# Mutations in a minibinder against a chagasin-domain protein

The starting design was a 70-residue minibinder, set against one strand of a proteinase inhibitor I42 chagasin domain-containing protein from a Chloroflexota bacterium. All structures and binding effects described here were computed rather than measured, and may be mistaken.

Target: MATTPTAGFDVVITDTDRAVTVKSGQRIELVLHAKPGMSDWSGVNVDDYTVLRAVPTGIMAARGVTIAGYEAARPGTATIRATATPNCSPGAACPAFAMIFEVQVTVV

Starting design: MKVRQIYKNGDVIDIDFDKYDPSYIILDRKPLDEPNGYETEVDDDGSYELVAIRPSPSGSYSILQIYRRR

The two are predicted to dock like this:
């Protein structure tokens, strides 16, 4: 699948990425699509915001899509994580698990 | 990895994590003898590795099993 960043971003990270390398000064667009039967990806966080500085995307995310923007502000390594849980109908048995997306970003 | 959860009323939930391919799976295992407990069957095909076990807030004897994609 060809992955083209939104205007204003240099790199796109999706839920199939596990480790990526970017250059200092590049802007990163994170795009996570909800899986069937699962919540939107939420709780997006970075373990070192000095390496990946949060930046606005300028876009309202559609339902089922989680978008976040970052700038590679300093050489180093940072990890982006997000969580999803099952969508459950009232009165139905609900699976008892959570999923975590994780990608390691290396800034050179 | 596939997981089956079997509830007291006979309901069965089958989960195929191959479809989701998450980096980690956090599986809450709540024993049958607790309120709203269920049996859990894990079909370990080697795609995930159990890397941690933690107490679960869901019950006194419940645990969280944390699996990491190999």
């Amino acid at each position: 699948m060809a992955t083209t960043p939104t205007a204003g971003f240099d790199v796109v990270i999706t839920d199939t990425d596990r480790a990526v390398t970017v250059k200092s000064g590049q802007r990163i667009e994170l795009v996570l699509h909800a899986k069937p039967g699962m919540s939107d990806w939420s709780g997006v966080n970075v373990d070192d915001y000095t390496v990946l500085r949060a930046v606005p995307t300028g876009i309202m995310a559609a339902r089922g899509v989680t978008i976040a923007g970052y700038e590679a502000a300093r050489p180093g390594t940072a990890t982006i994580r997000a969580t999803a849980t099952p969508n459950c109908s009232p009165g139905a048995a609900c699976p008892a698990f959570a999923m975590i997306f994780e990608v390691q970003v290396t800034v050179v | 990895m596939k997981v089956r959860q079997i509830y007291k009323n006979g309901d069965v939930i089958d989960i195929d994590f191959d479809k989701y391919d998450p980096s980690y799976i956090i599986l809450d295992r709540k024993p049958l003898d607790e309120p709203n407990g269920y049996e859990t069957e894990v079909d370990d095909d080697g795609s995930y590795e159990l890397v941690a076990i933690r107490p679960s807030p869901s019950g006194s004897y419940s645990i969280l099993q944390i699996y990491r994609r190999r």

The binder's third strand paired with the target through backbone hydrogen bonds, from Ser23 and Tyr24 to target Ile100, from Ile26 to Ala98 and from Asp28 to Ala96. Gln5, Tyr7, Ile13 and Ile15, on the first two strands, met the target between Ala93 and Phe97. In the binder loop preceding the third strand, Phe17, Tyr20 and Pro22 covered target Phe97 and Met99, and Asp21 formed a salt bridge with target Arg18.

## 1. Ile25Thr

Introducing Ile25Thr into the binder greatly decreased its predicted affinity. Ile25, on the pairing strand, had only grazed target Ala98. Threonine hydrogen-bonded to that residue's backbone, while binder Tyr20 lost its bond to target Pro36. Isoleucine may have supported the binder's own fold in a way that a smaller, polar residue could not.

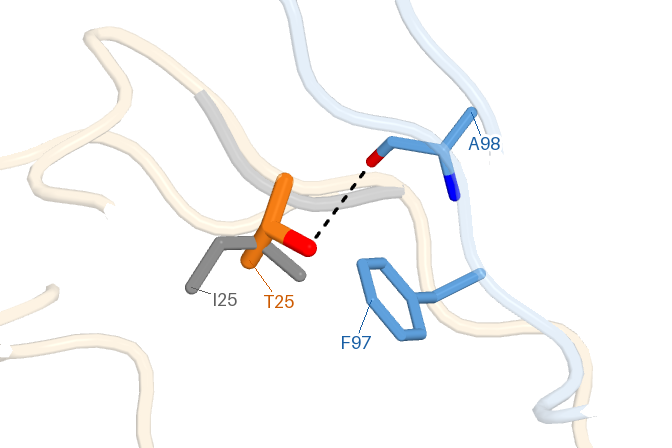
Ile25Thr beside target Phe97 and Ala98, with the old side chain in gray, the new one in orange and target residues in blue. Dashes in these pictures mark polar contacts in a single prediction; a bond that most other predictions lack is treated as absent in the text.

## 2. Tyr20Leu

For Tyr20Leu, the model expected binding to rise. The loop tyrosine had rested on target Lys35, Met38 and Met99 and hydrogen-bonded to the Pro36 backbone. Leucine gave up that bond, kept the packing and also reached Phe97, suggesting that nonpolar fit mattered more in this patch. The candidate became the working design.

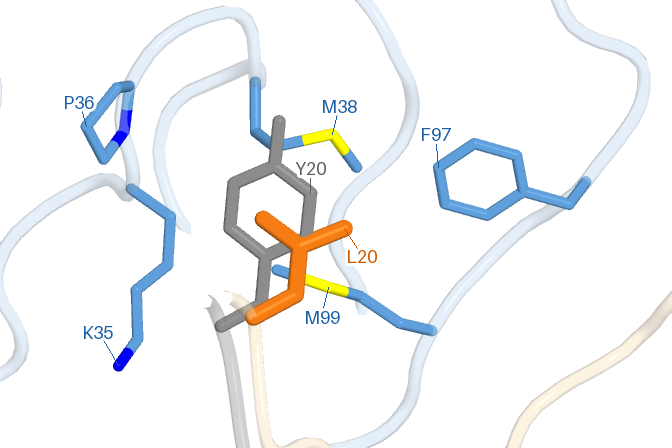
Tyr20Leu with target Lys35, Pro36, Met38, Phe97 and Met99.

## 3. Ile15Leu/Leu20Phe

Due to Ile15Leu/Leu20Phe, the modelled interaction was severely undermined. Leu15, on the second strand, still lay against target Pro95 and Phe97, but Phe20, like the earlier tyrosine, missed Phe97. Binder Phe17 gained target Met99, and binder Gln5 lost its bond to Ala96. An aromatic ring may fit position 20 less well, although either mutation could have been responsible.

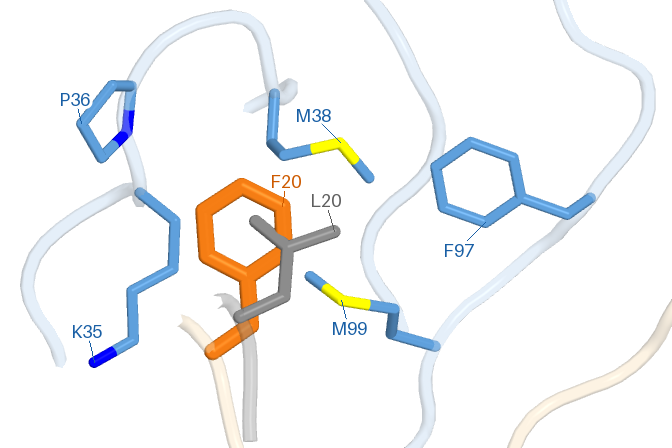
Leu20Phe with target Lys35, Met38, Phe97 and Met99.

## 4. Tyr24Asn/Leu27Gly

With Tyr24Asn/Leu27Gly, binding was predicted to be far poorer. Tyr24 had paired with and leaned on target Ile100, whereas Leu27 had only brushed Ala96 and Phe97. The candidate could not be placed reliably on the target. Asparagine and glycine both favor strands less than the residues they replaced, so the pairing edge may have loosened.

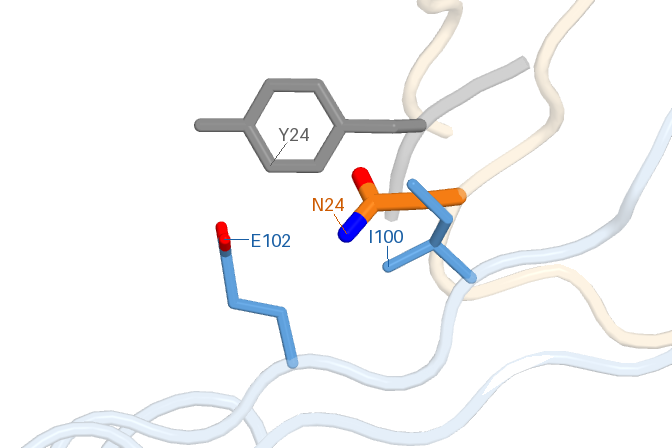
Tyr24Asn with target Ile100 and Glu102.

## 5. Lys19Trp

Introducing Lys19Trp decreased the computed affinity. The loop lysine had made only glancing contact with target Lys35. Tryptophan settled against target Pro36, but neighboring binder Leu20 lost Met38, so the bulky ring may have gained its contact at the expense of a more useful one.

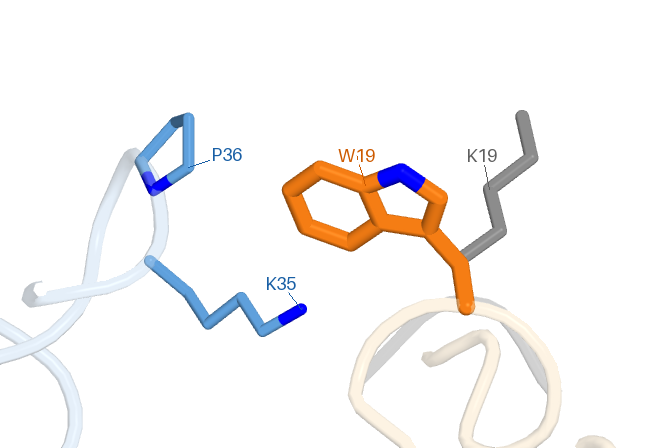
Lys19Trp with target Lys35 and Pro36.

## 6. Tyr7Ile/Leu27Thr

For Tyr7Ile/Leu27Thr, the model expected binding to fall sharply. Tyr7 had lain on target Ala93 and hydrogen-bonded to the Cys94 backbone. Isoleucine is shorter and has no hydroxyl, while threonine made position 27 of the pairing strand more polar. No dependable binding arrangement emerged, and the two effects could not be separated.

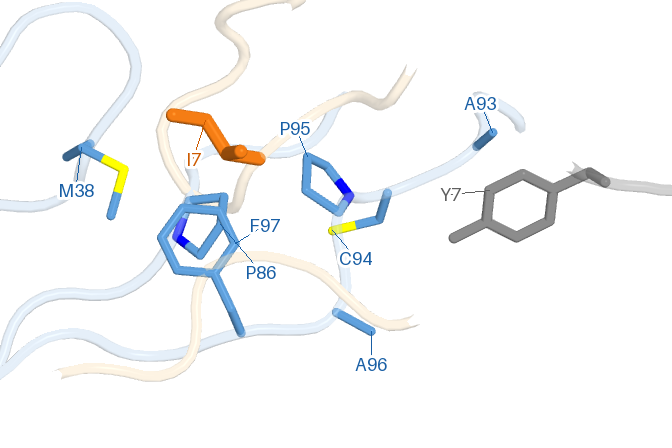
Tyr7Ile, laid onto the earlier design's pose, with target Ala93, Cys94, Pro95 and Ala96.

## 7. Tyr24Leu

After Tyr24Leu, the modelled interaction was essentially undisturbed. Leucine kept the backbone bond and side-chain contact with target Ile100 and also touched Glu102, while binder Gln5 gained contact with Ala96. The aromatic ring therefore appeared dispensable. With no clear gain, the working design retained Tyr24.

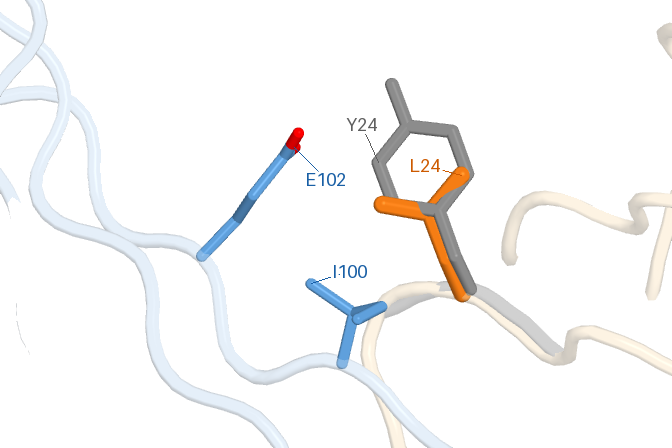
Tyr24Leu with target Ile100 and Glu102.

## 8. Pro22Ala

With Pro22Ala, binding was predicted to be poorer. Alanine still touched target Met99, but binder Leu20 lost target Lys35 and binder Ile26 lost its packing on Ala98. Proline restricts the backbone, and it may have held the loop in a shape that positioned the residues on either side.

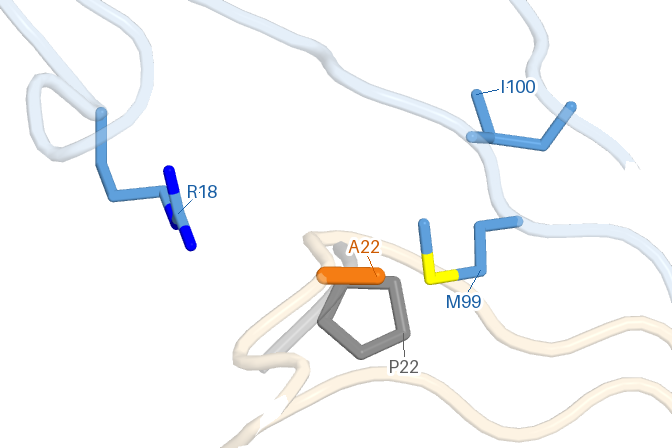
Pro22Ala with target Arg18, Met99 and Ile100.

## 9. Gln5Asn/Leu20Ile

Introducing Gln5Asn/Leu20Ile greatly decreased the predicted affinity. The shorter Asn5 no longer hydrogen-bonded to the target Ala96 backbone. Ile20, which branches closer to the backbone than leucine, kept target Lys35 and Met99 but lost Met38 and Phe97. Binder Phe17 gained Met99, while binder Ile26 lost its packing on Ala98. Reduced reach at either mutated site could have contributed.

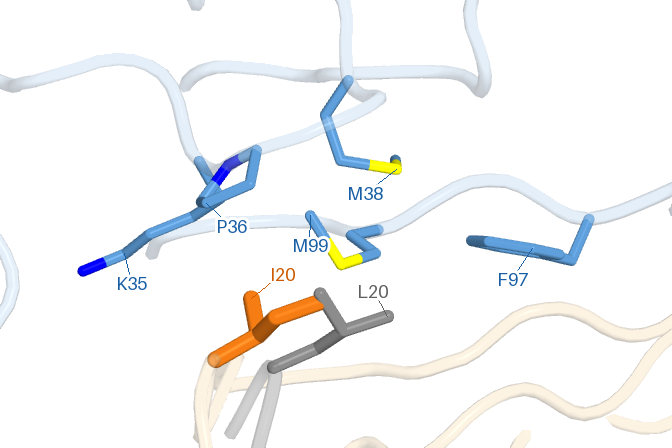
Leu20Ile with target Lys35, Met38, Phe97 and Met99.

## 10. Leu20Met/Ile26Glu

For Leu20Met/Ile26Glu, the model expected a steep fall in binding. Met20 reproduced leucine's contacts. Glu26 kept the backbone bond to target Ala98 but no longer rested on Ala98 or Ile100. A charge beside this nonpolar surface was the likelier cause, although it was not tested alone.

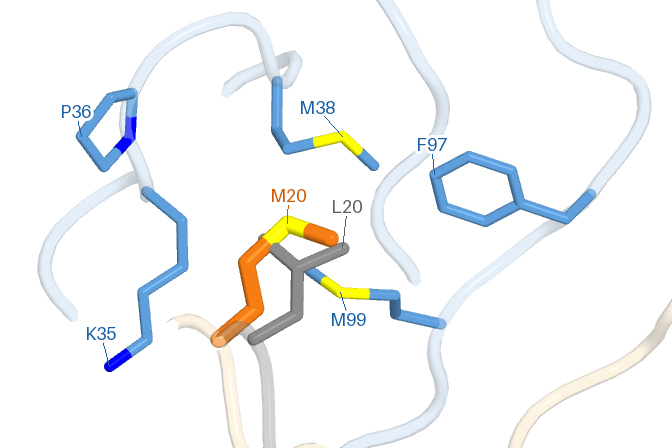
Leu20Met with target Lys35, Met38, Phe97 and Met99.

## 11. Ile26Leu

Ile26Leu left the modelled interaction about as strong as before. Leucine preserved the backbone bond to target Ala98 and covered both Ala98 and Ile100, and binder Gln5 gained contact with Ala96. The branching of the side chain seemed to matter little here, and the mutation was not carried forward.

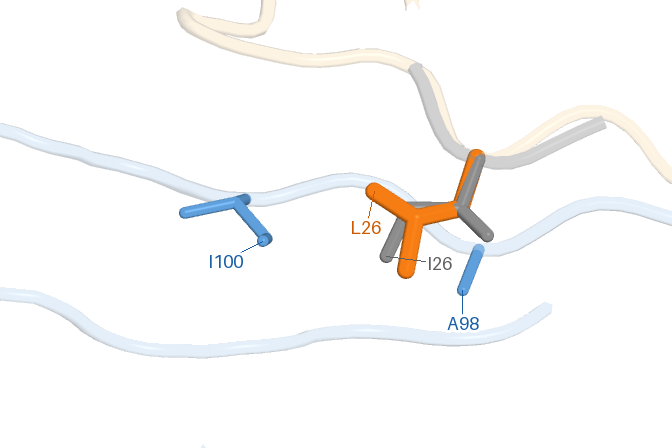
Ile26Leu with target Ala98 and Ile100.

## 12. Tyr7Trp/Tyr61Arg

With Tyr7Trp/Tyr61Arg, binding was predicted to be better. Trp7 gave up tyrosine's hydrogen bond to target Cys94 and lay against both Ala93 and Cys94, while binder Gln5 gained contact with Ala96. The broader ring plausibly covered this target loop more fully. Binder loop position 61 had no persistent target contact before or after, but an indirect contribution could not be excluded. Both mutations entered the working design.

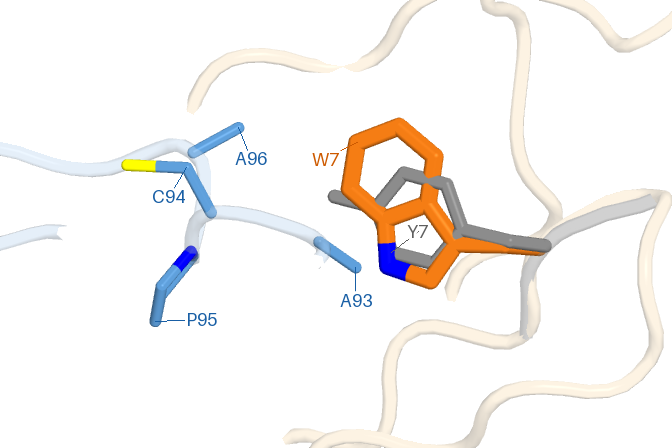
Tyr7Trp with target Ala93, Cys94, Pro95 and Ala96.

## 13. Tyr24Phe/Arg69Thr

Introducing Tyr24Phe/Arg69Thr greatly decreased the computed affinity. Phe24 kept tyrosine's contacts with target Ile100 and Glu102. Arg69, on the sixth strand, had lain against target Arg18 despite their like charges, and threonine lost that contact. Binder Ser23 and Gln5 gained target Arg18 and Pro95, respectively, while binder Ile26 lost its packing on Ala98. The arginine's contact may have outweighed the repulsion, but its role was not isolated.

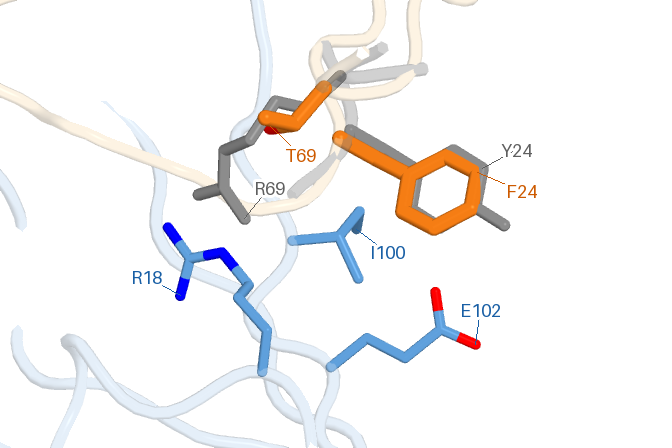
Tyr24Phe/Arg69Thr with target Arg18, Ile100 and Glu102.

## 14. Ser23Thr/Leu27Tyr

For Ser23Thr/Leu27Tyr, the model expected binding to fall. Thr23 matched serine's contacts with target Ile100, Phe101 and Glu102, and Tyr27 remained at the margin of the interface. Farther along, binder Gln5 traded its bond and contact with target Ala96 for contact with Pro95, and binder Ile13 lost Cys94. One or both of the larger side chains may have shifted the binder's sheet.

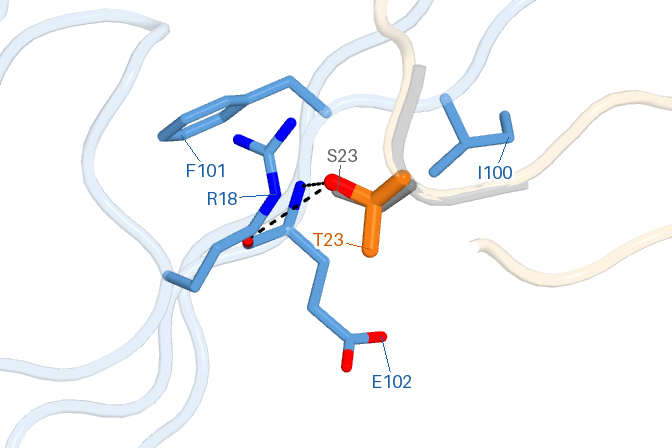
Ser23Thr with target Ile100, Phe101 and Glu102.

## 15. Ile25Val/Leu27His

Due to Ile25Val/Leu27His, the modelled interaction was severely undermined, and no reliable placement on the target was found. Both original residues had only skimmed the target, between Ala96 and Ala98, so direct contacts did not explain the loss. Shrinking one and making the other polar may have weakened the binder's support for its pairing strand.

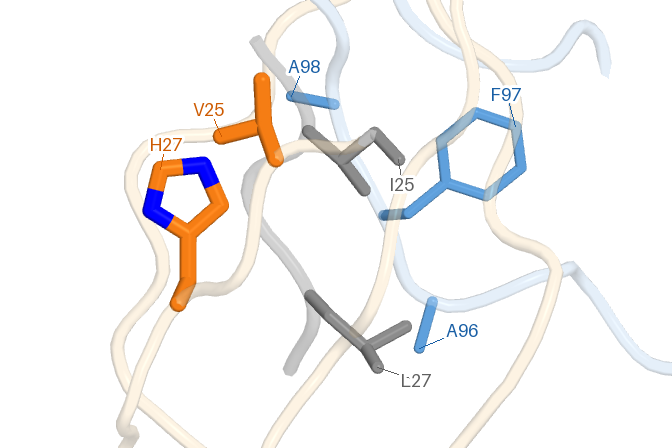
Ile25Val/Leu27His, laid onto the earlier design's pose, with target Ala96, Phe97 and Ala98.

## 16. Ser23Pro

With Ser23Pro, binding was predicted to be poorer. Proline touched target Arg18, Ile100 and Phe101 but lost serine's hydrogen bonds to the Ile100 and Glu102 backbones. The salt bridge from binder Asp21 also disappeared, as did packing of binder Leu20 on Lys35 and Ile26 on Ala98. Proline has no backbone NH and probably disrupted the start of the strand pairing.

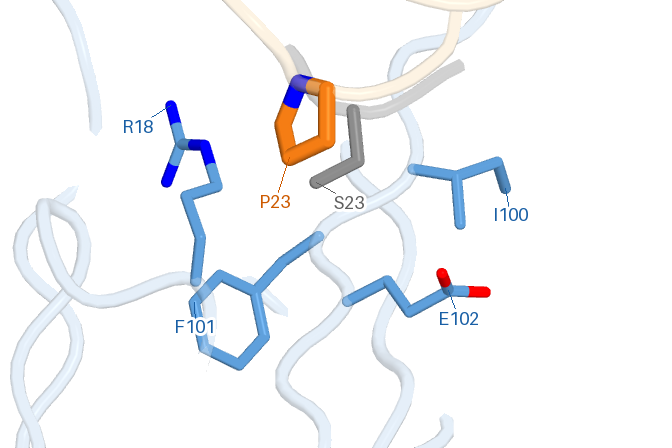
Ser23Pro with target Arg18, Ile100, Phe101 and Glu102.

## 17. Ile26Phe

Introducing Ile26Phe left the predicted affinity essentially unchanged. Phenylalanine kept the backbone bond to target Ala98 and the packing on Ala98 and Ile100. This surface apparently accepted nonpolar side chains of different sizes without rewarding extra bulk, and the working design kept Ile26.

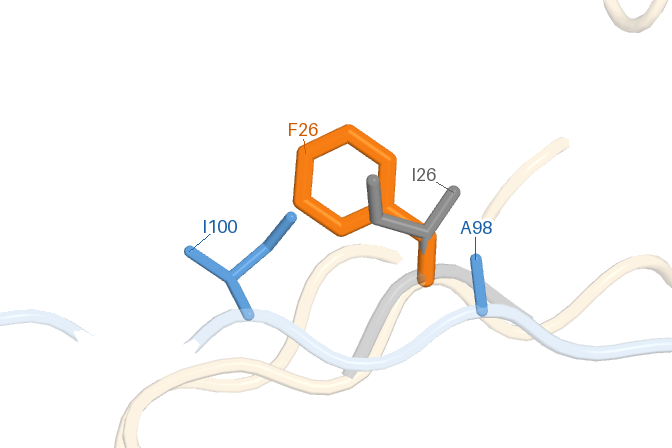
Ile26Phe with target Ala98 and Ile100.

## 18. Ser23Ala/Asp28Asn

For Ser23Ala/Asp28Asn, the model expected binding to rise. Ala23 kept the backbone bond to target Ile100 and still touched Glu102, but lost Phe101 and serine's hydrogen bond to Glu102. Binder Tyr24 also lost contact with Glu102. Asn28 engaged target Ala96 just as aspartate had. The contacts did not explain the gain, although removing a charge beside the nonpolar Ala96 may have helped. Both mutations were carried forward.

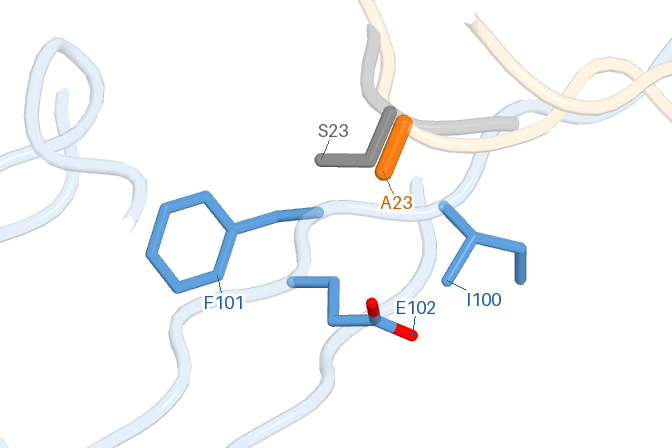
Ser23Ala with target Ile100, Phe101 and Glu102.

## The final design and what the target favors

The best design overall carried Tyr7Trp/Tyr20Leu/Ser23Ala/Asp28Asn/Tyr61Arg. It was predicted to bind far better than the starting design, and its interface was modelled with confidence.

Final design: MKVRQIWKNGDVIDIDFDKLDPAYIILNRKPLDEPNGYETEVDDDGSYELVAIRPSPSGSRSILQIYRRR

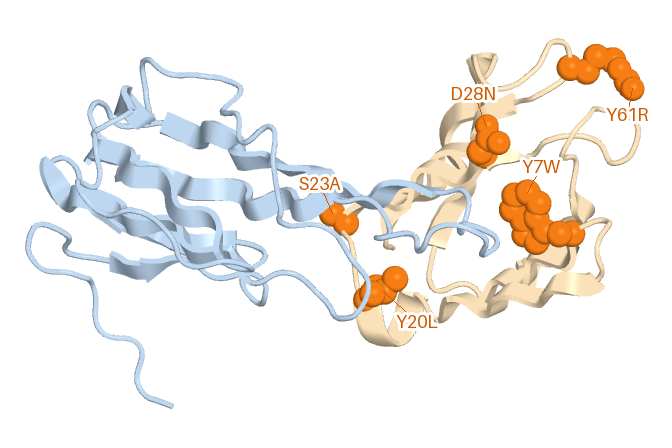
The whole final complex, with the target in pale blue, the binder in pale orange and side chains that differ from the start as orange spheres.

The predictions favored an intact strand pairing between binder positions 23, 24, 26 and 28 and target Ile100, Ala98 and Ala96. Along that strand, position 24 accepted tyrosine or leucine, and position 26 accepted isoleucine, leucine or phenylalanine. Alanine at 23 and neutral asparagine at 28 were favored as a pair.

Beside the strand, the predictions favored nonpolar coverage over some individual hydrogen bonds. The clearest case was binder Leu20 against target Lys35, Phe97 and Met99, with Pro22 probably shaping its loop. Tryptophan at binder position 7, introduced together with Arg61, appeared to suit the loop around target Ala93. The best design also retained binder Gln5 at target Ala96, Ile13, Ile15 and Phe17 across Ala93 to Phe97, and Asp21 and Arg69 at target Arg18.

The mutations to avoid, according to the predictions, were tryptophan at binder position 19, alanine at 22, proline at 23 and threonine at 25. Paired mutations also argued, less directly, against a charge at 26 and against replacing Leu27. Binder Ile25 and Leu27 made little contact with the target, yet every candidate that altered either was predicted to bind less well.